The starting design is a nanobody that sits with all three CDR loops against a gelsolin-like domain-containing protein from Candidatus Lokiarchaeota archaeon. CDR1 and CDR2 meet mainly target loops and a short helix, while CDR3 reaches nearby strands and an acidic stretch. All structures and binding effects here are computed, so experiments might show something different.

Target sequence: MSMLEKQFLLFKIEEENEDFVEIEVEDGPIHMLLDKFFIFIIVDPEEKKIWIWHGENASIRKKFIAAQKAPEIRDNYGVDFKITAIDEGSEPSEFKKLVGL

Starting nanobody sequence: QVQLVESGGGVVQPGRSLRLSCAASGFTLSDNSMGWYRQAPGKQRELVASISSVYGTTYYADSVKGRFTISRDNSKNTMYLQMNSLKPEDTAVYYCAKGIPGRNAEKYRVWGQGTQVTVSS

Computed backbone of the complex, before any changes:
């Protein structure tokens, strides 16, 4: 995939390893990959933003892990990236456009 | 215990229709991303259709778009795949799965046992 075709990175928070895994986004819009029982970290390199999206049914433990891991992901991109946490059902329009809603 | 049971497969002539069912137990189907996959002999399993739990939107592989329809009946905790205008190349074992459709997410996906669909004269 060229950089022009990869406008974002998607990570899923895993409780088992207290870590995250990158999810490949090859076909279809990002919103098809979101799951209400999980927390996802979406990196938008163009706007220099990192979104922490909380699924409605995500556990408190996943929220804690995401808060610890998002700065680690940011370190790979730059200190000027803004980390914003959002909840399913309360997504701002900027996020909705990013995930193809 | 999480279980998925597919049914509705069979042998049909080209151009006919079949409706597959996926009965779920041990979890609420509408709260989860769900998908239909198929595997033809000698080929890798491929995504056919999926439905998002978060937004209720659907995705279809290009090869089935316009012919297949994924749906669910939440009162029966059951997902369906309506397959119209069937072609010989649709011949495969069809699986329903719980989980998001990403390729490296396969290890987290829960699968049914599969149902055979054969389209032949």
């Amino acid at each position: 995939m060229s950089m022009l075709e990869k406008q974002f990175l998607l990570f899923k928070i895993e409780e088992e390893n207290e870590d995250f895994v990158e999810i490949e986004v090859e076909d279809g819009p990002i919103h098809m990959l979101l799951d209400k029982f999980f927390i996802f970290i979406i990196v938008d390199p163009e706007e220099k933003k990192i979104w922490i999206w909380h699924g409605e049914n995500a556990s408190i433990r996943k929220k804690f892990i995401a808060a610890q891991k998002a700065p680690e992901i940011r370190d790979n991109y730059g200190v000027d990236f803004k980390i914003t946490a959002i909840d399913e059902g309360s997504e701002p329009s900027e996020f909705k456009k990013l995930v193809g809603l | 215990q999480v279980q998925l049971v597919e049914s509705g497969g069979g042998v049909v002539q080209p151009g006919r229709s079949l409706r597959l069912s996926c009965a779920a137990s041990g979890f609420t189907l509408s709260d989860n991303s769900m998908g239909w996959y198929r595997q033809a002999p000698g080929k890798q399993r491929e995504l056919v259709a999926s439905i998002s739990s978060v937004y209720g939107t659907t995705y279809y592989a290009d090869s089935v778009k316009g012919r297949f329809t994924i749906s669910r009946d939440n009162s029966k905790n059951t997902m369906y795949l309506q397959m119209n205008s069937l072609k010989p190349e649709d011949t495969a074992v069809y699986y329903c799965a719980k989980g998001i459709p990403g390729r490296n997410a396969e290890k987290y996906r829960v699968w049914g046992q599969g149902t055979q669909v054969t389209v032949s004269s």

Numbering runs sequentially along each chain, not by an antibody scheme. Every substitution is in the binder, and each mutant is compared with the parent sequence, the best design up to that point.

## Ser53Gly

Binder Ser53, in CDR2, only grazes target Lys36. With Ser53Gly, is binding tightened or loosened?

Tightened, by the look of the prediction, and the mutant becomes the parent sequence. Glycine also just grazes Lys36, while binder Asn104 gains packing against target Glu24. Glycine's backbone freedom may help the loop settle.

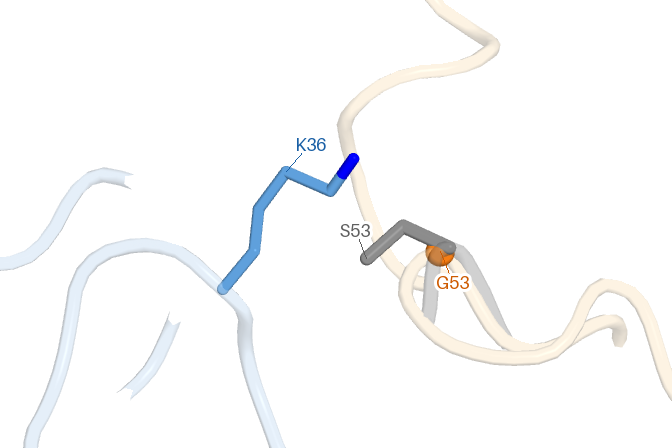
Ser53Gly beside target Lys36, with the old side chain gray, the new one orange and target residues blue. Only one of the repeated predictions is pictured each time, with dashes for its possible hydrogen bonds; the text counts only contacts that most of the models share.

## Ser52Asn/Tyr55Val

In CDR2, Ser52 brushes target His31, while Tyr55 packs against target His31, Leu34, Glu91 and Leu101 and hydrogen-bonds to Trp53 and Glu91. Should Ser52Asn/Tyr55Val be considered a downgrade?

Yes, a large predicted downgrade. The nanobody can no longer be placed reliably. Valine may be too short to replace the aromatic ring, though either substitution could be responsible.

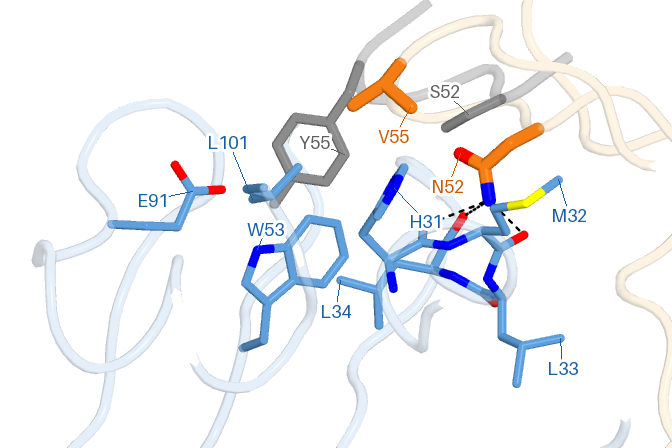
Ser52Asn/Tyr55Val with target residues including His31, Trp53, Glu91 and Leu101.

## Ser33Asn/Gly102Ala

Ser33 in CDR1 lightly touches target Met32 and Leu34, and Gly102 in CDR3 skims target Ile23, Glu24, Glu26 and Leu33. Does Ser33Asn/Gly102Ala retain, exceed or fall short of the parent sequence's binding?

It exceeds it in the model, and both substitutions are carried forward. Asn33 hydrogen-bonds to the backbone of target Leu34, Ala102 makes only glancing contact, and binder Arg103 loses its salt bridge to target Glu24. The new bond may help, but the two substitutions' contributions cannot be separated.

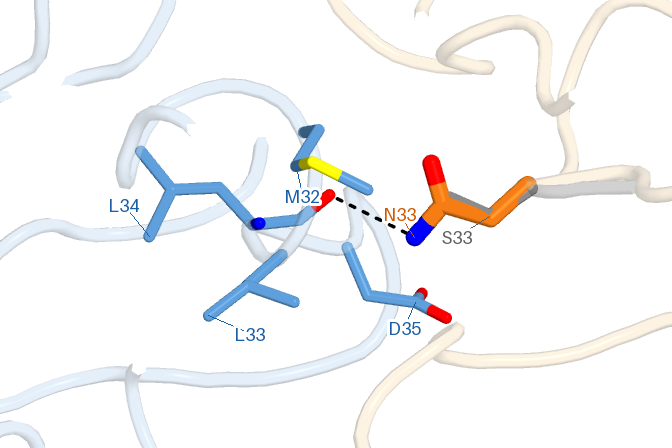
Ser33Asn beside target Met32, Leu33, Leu34 and Asp35.

## Pro101Phe

Pro101 in CDR3 rests on target Met32 and Leu33. If the parent sequence acquires Pro101Phe, which way does binding move?

Upward, the model predicts, and the substitution is kept. Phe101 itself scarcely reaches target Leu33. Binder Ser52 and Ile100 gain packing against target Met32 and Phe38 respectively, while some other CDR2 contacts lapse. The benefit may be indirect, through resettling of the loops.

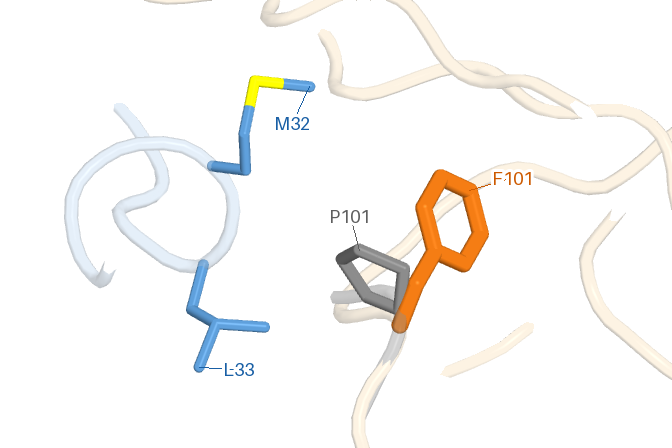
Pro101Phe beside target Met32 and Leu33.

## Arg103His

Arg103 in CDR3 lies against target Glu26 and makes a backbone hydrogen bond to it. How would you describe the impact of Arg103His on binding?

Negative, according to the prediction, so arginine stays. Histidine keeps the packing but loses the hydrogen bond. Being shorter and mostly uncharged, it probably suits this acidic stretch less well.

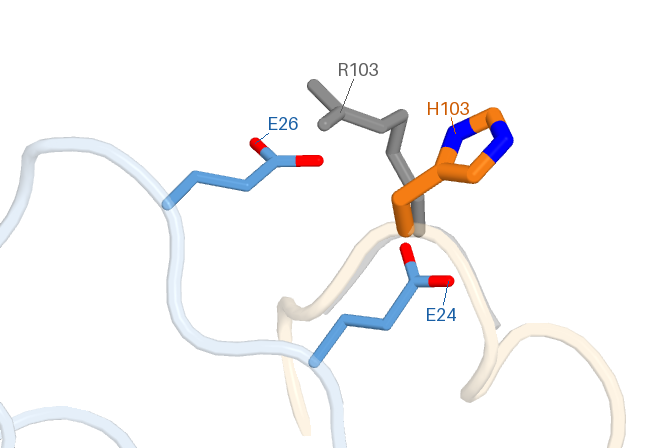
Arg103His beside target Glu24 and Glu26.

## Asp31Ser

Asp31 in CDR1 packs against target Lys36 and Phe37. How does Asp31Ser change binding?

It sharply erodes predicted binding. Serine still meets Lys36 but loses Phe37, and binder Ile100 slips off target Phe40. The reduced packing and the missing negative charge beside the lysine may both matter.

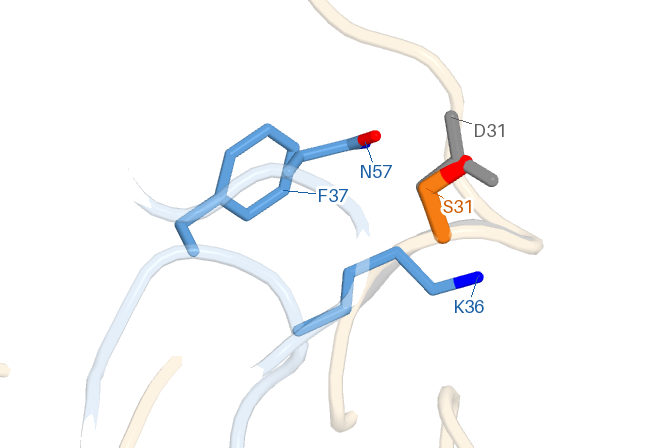
Asp31Ser with target Lys36, Phe37 and Asn57.

## Asn104Tyr

Asn104 in CDR3 hydrogen-bonds to the target backbone at Glu22 and Glu24 and leans on Ile23 and Glu24. Does Asn104Tyr tighten or loosen binding?

It loosens modelled binding greatly. Tyrosine preserves the packing but neither hydrogen bond, and extra CDR2 contacts do not compensate. A bulky ring probably fits poorly so close to the target backbone.

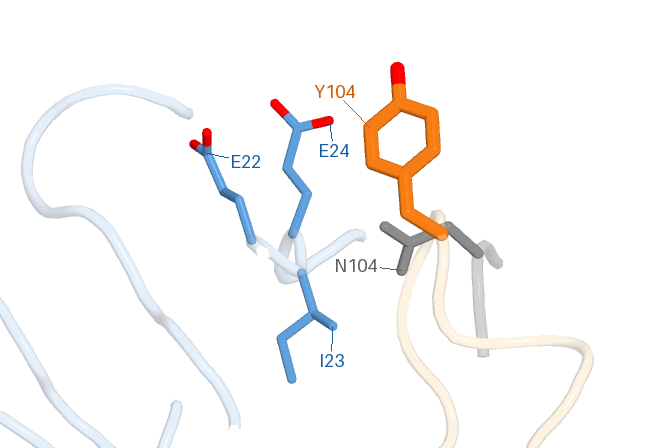
Asn104Tyr beside target Glu22, Ile23 and Glu24.

## Phe101Tyr

Binder Phe101 has only marginal contact with target Leu33. Is Phe101Tyr a downgrade from the parent sequence?

Yes, a steep one in the prediction. Tyrosine touches Leu33 just as faintly. Elsewhere, binder Tyr55 loses its hydrogen bond to target Trp53 and binder Ile100 leaves target Phe38, although CDR1 gains polar contacts. These mixed shifts do not clearly explain why an added hydroxyl costs so much.

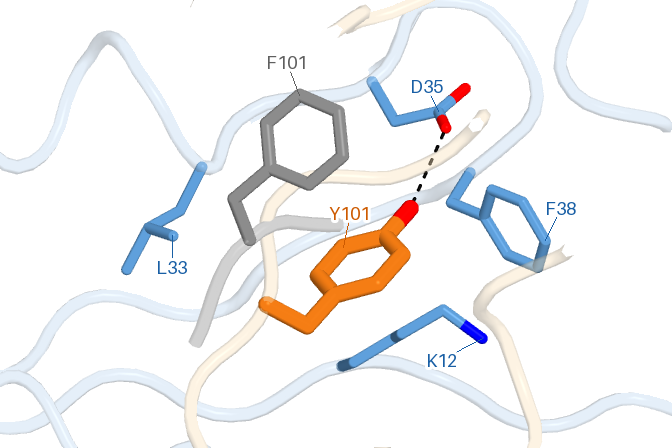
Phe101Tyr with target Lys12, Leu33, Asp35 and Phe38.

## Thr57Pro

Thr57 in CDR2 hydrogen-bonds to target His31. Does Thr57Pro match, surpass or fall short of the parent sequence's binding?

It is predicted to fall far short. Proline makes no lasting target contact, and binder Ser52 loses its packing against target Met32. Proline cannot donate a hydrogen bond, and its rigid ring may also distort the loop.

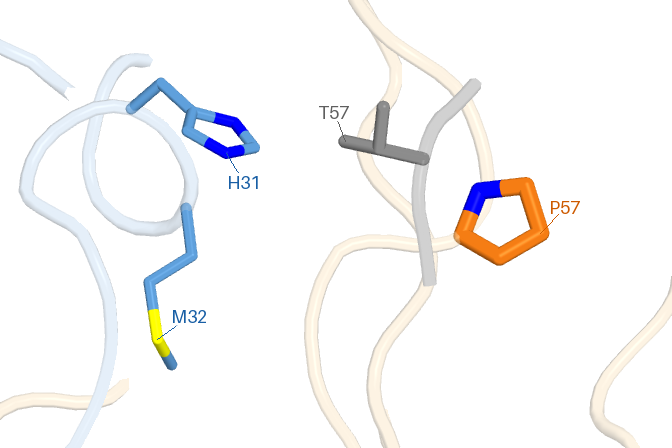
Thr57Pro beside target His31 and Met32.

## Val54Arg

Val54 in CDR2 nestles among target Asp35, Lys36, Trp53 and Glu88. Were the parent sequence to acquire Val54Arg, where would binding go?

Far downward, the model suggests, with no dependable bound arrangement. Although the nearby acids might attract arginine, the space against target Trp53 probably suits a compact, nonpolar side chain.

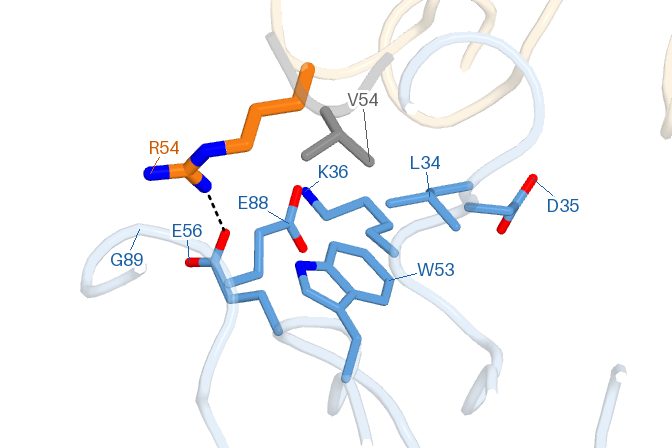
Val54Arg with target residues including Asp35, Lys36, Trp53 and Glu88.

## Asn33His

Binder Asn33 hydrogen-bonds to the backbone of target Leu34. What impact does Asn33His have on binding?

A strongly negative one, as computed. The complex is too uncertain for new contacts to be read. Histidine's ring may be too large, or poorly angled, to approach the backbone as asparagine does.

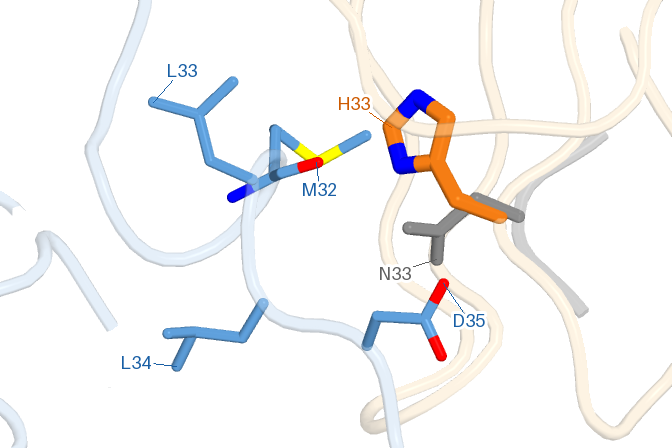
Asn33His beside target Met32, Leu33, Leu34 and Asp35.

## Tyr55Phe

Binder Tyr55 lies against target His31, Glu91 and Leu101 and hydrogen-bonds to Trp53 and Glu91. Briefly, what does Tyr55Phe do to binding?

It leaves predicted binding about as it is, and the parent sequence keeps tyrosine. Phenylalanine gives up the hydrogen bonds but holds the packing and adds target Leu34. The ring therefore seems to matter more than the hydroxyl.

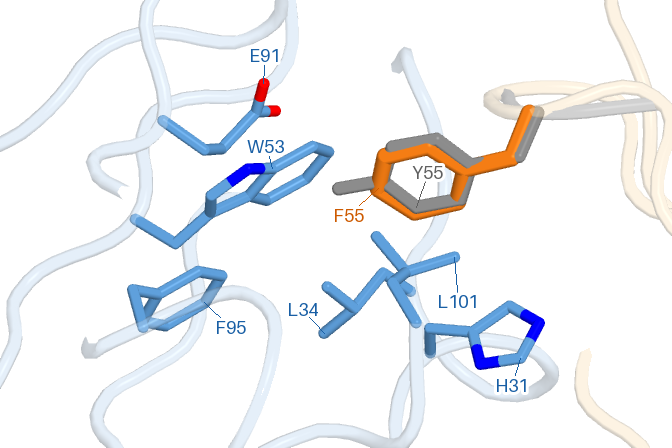
Tyr55Phe with target His31, Leu34, Trp53, Glu91, Phe95 and Leu101.

## Ala105Leu/Tyr108Asp

In CDR3, Ala105 grazes target Ile23, while Tyr108 rests on target Lys12 and Glu14 and hydrogen-bonds to the latter. With Ala105Leu/Tyr108Asp, is binding tightened or loosened?

Seemingly neither in the model, and the pair is not kept. Leu105 packs against target Ile23, Asp108 hardly reaches target Lys12, and binder Ile100 trades some packing partners. A gain may offset a loss, or neither position may matter much.

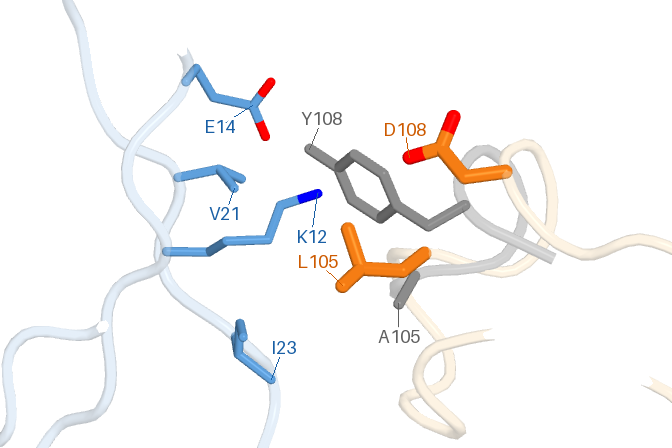
Ala105Leu/Tyr108Asp with target Lys12, Glu14, Val21 and Ile23.

## Thr58Ser/Asn104Gly

Thr58 in CDR2 brushes target Met32, and binder Asn104 bonds to the target backbone at Glu22 and Glu24. Should Thr58Ser/Asn104Gly count as a downgrade?

No, it is predicted to be essentially a lateral move, and the parent sequence stands. Ser58 still brushes Met32, while Gly104 loses the hydrogen bonds and only skims the target. Binder Asn33 gains bonds to the backbone of target Met32 and Leu33, which may compensate. This suggests that bulk was the larger problem with Asn104Tyr.

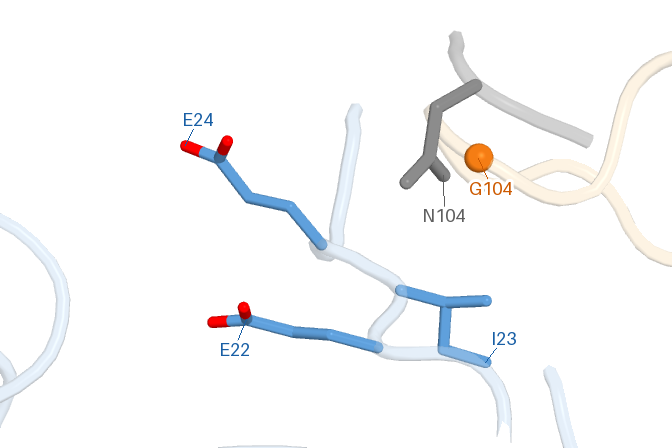
Asn104Gly beside target Glu22, Ile23 and Glu24.

## Val54Lys/Arg103Lys

Binder Val54 contacts target Asp35, Lys36, Trp53 and Glu88, and binder Arg103 engages target Glu26. Does Val54Lys/Arg103Lys retain, exceed or fall short of the parent sequence's binding?

It falls far short in the prediction, and no trustworthy placement emerges. The resemblance to Val54Arg points toward the long, charged side chain at position 54, but Arg103Lys may contribute too.

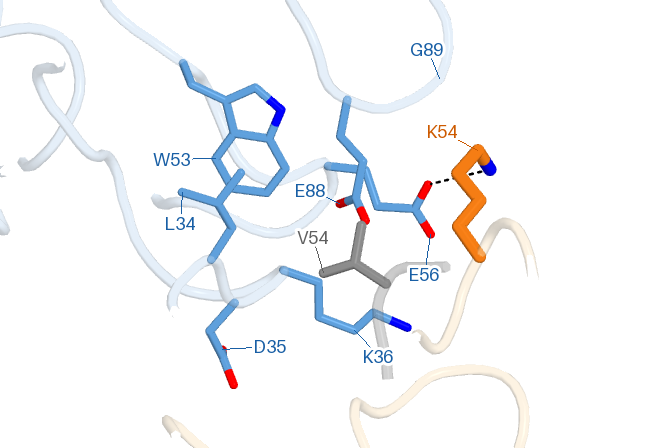
Val54Lys with target residues including Asp35, Lys36, Trp53 and Glu88.

## Asn32His/Ile100Tyr

Asn32 in CDR1 just reaches target Phe37, and Ile100 in CDR3 sits against target Lys12, Phe38 and Phe40. If the parent sequence takes on Asn32His/Ile100Tyr, which way does binding move?

Downward, the model predicts, so neither is kept. His32 packs against target Phe37. Tyr100 keeps target Lys12 and Phe40 and hydrogen-bonds to Asp35, but loses Phe38. A larger, more polar side chain may suit this aromatic patch less well, though neither substitution is tested alone.

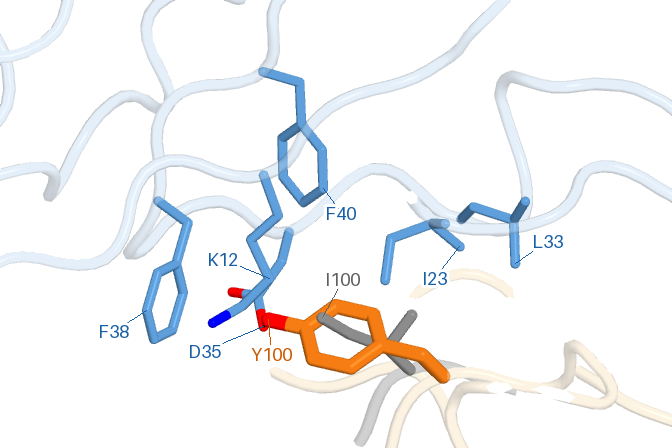
Ile100Tyr with target residues including Lys12, Asp35, Phe38 and Phe40.

## The best design and what the target favors

The best design carries Ser33Asn/Ser53Gly/Pro101Phe/Gly102Ala. It is predicted to bind far better than the starting design, with a confidently modelled interface.

Final nanobody sequence: QVQLVESGGGVVQPGRSLRLSCAASGFTLSDNNMGWYRQAPGKQRELVASISGVYGTTYYADSVKGRFTISRDNSKNTMYLQMNSLKPEDTAVYYCAKGIFARNAEKYRVWGQGTQVTVSS

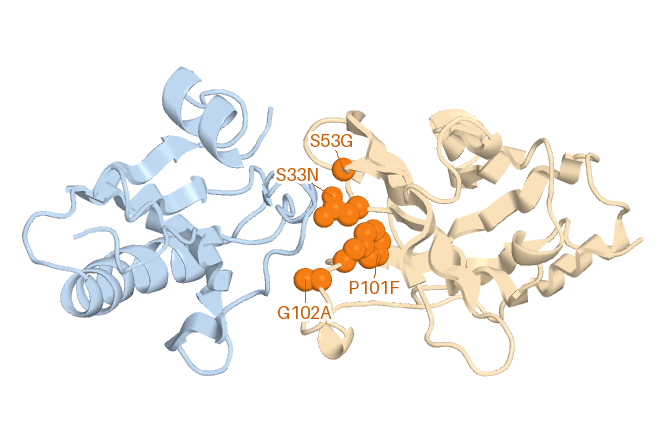
The final complex, with the target pale blue, the binder pale orange and side chains that differ from the start as orange spheres.

In the binder's CDR2, the predictions favor glycine at 53, compact nonpolar valine at 54 against target Trp53, an aromatic ring at 55, and threonine at 57 bonding to target His31. In CDR1, they favor aspartate at 31 beside target Lys36 and Phe37, and asparagine at 33 reaching the target backbone, although its gain is seen only together with Ala102.

In CDR3, they favor keeping isoleucine at 100 against the target's phenylalanines, phenylalanine over proline or tyrosine at 101, arginine over histidine at 103 beside target Glu26, and a small residue at 104. Binder positions 58, 105 and 108 appear more forgiving, at least in the pairs tried.

The predictions argue against long, positive side chains at binder position 54, rings at 33 or 104, proline at 57 and serine at 31. Overall, fit appears to count for more than adding polar contacts, since some hydrogen bonds can go at little predicted cost while some mutants that gain them fare worse.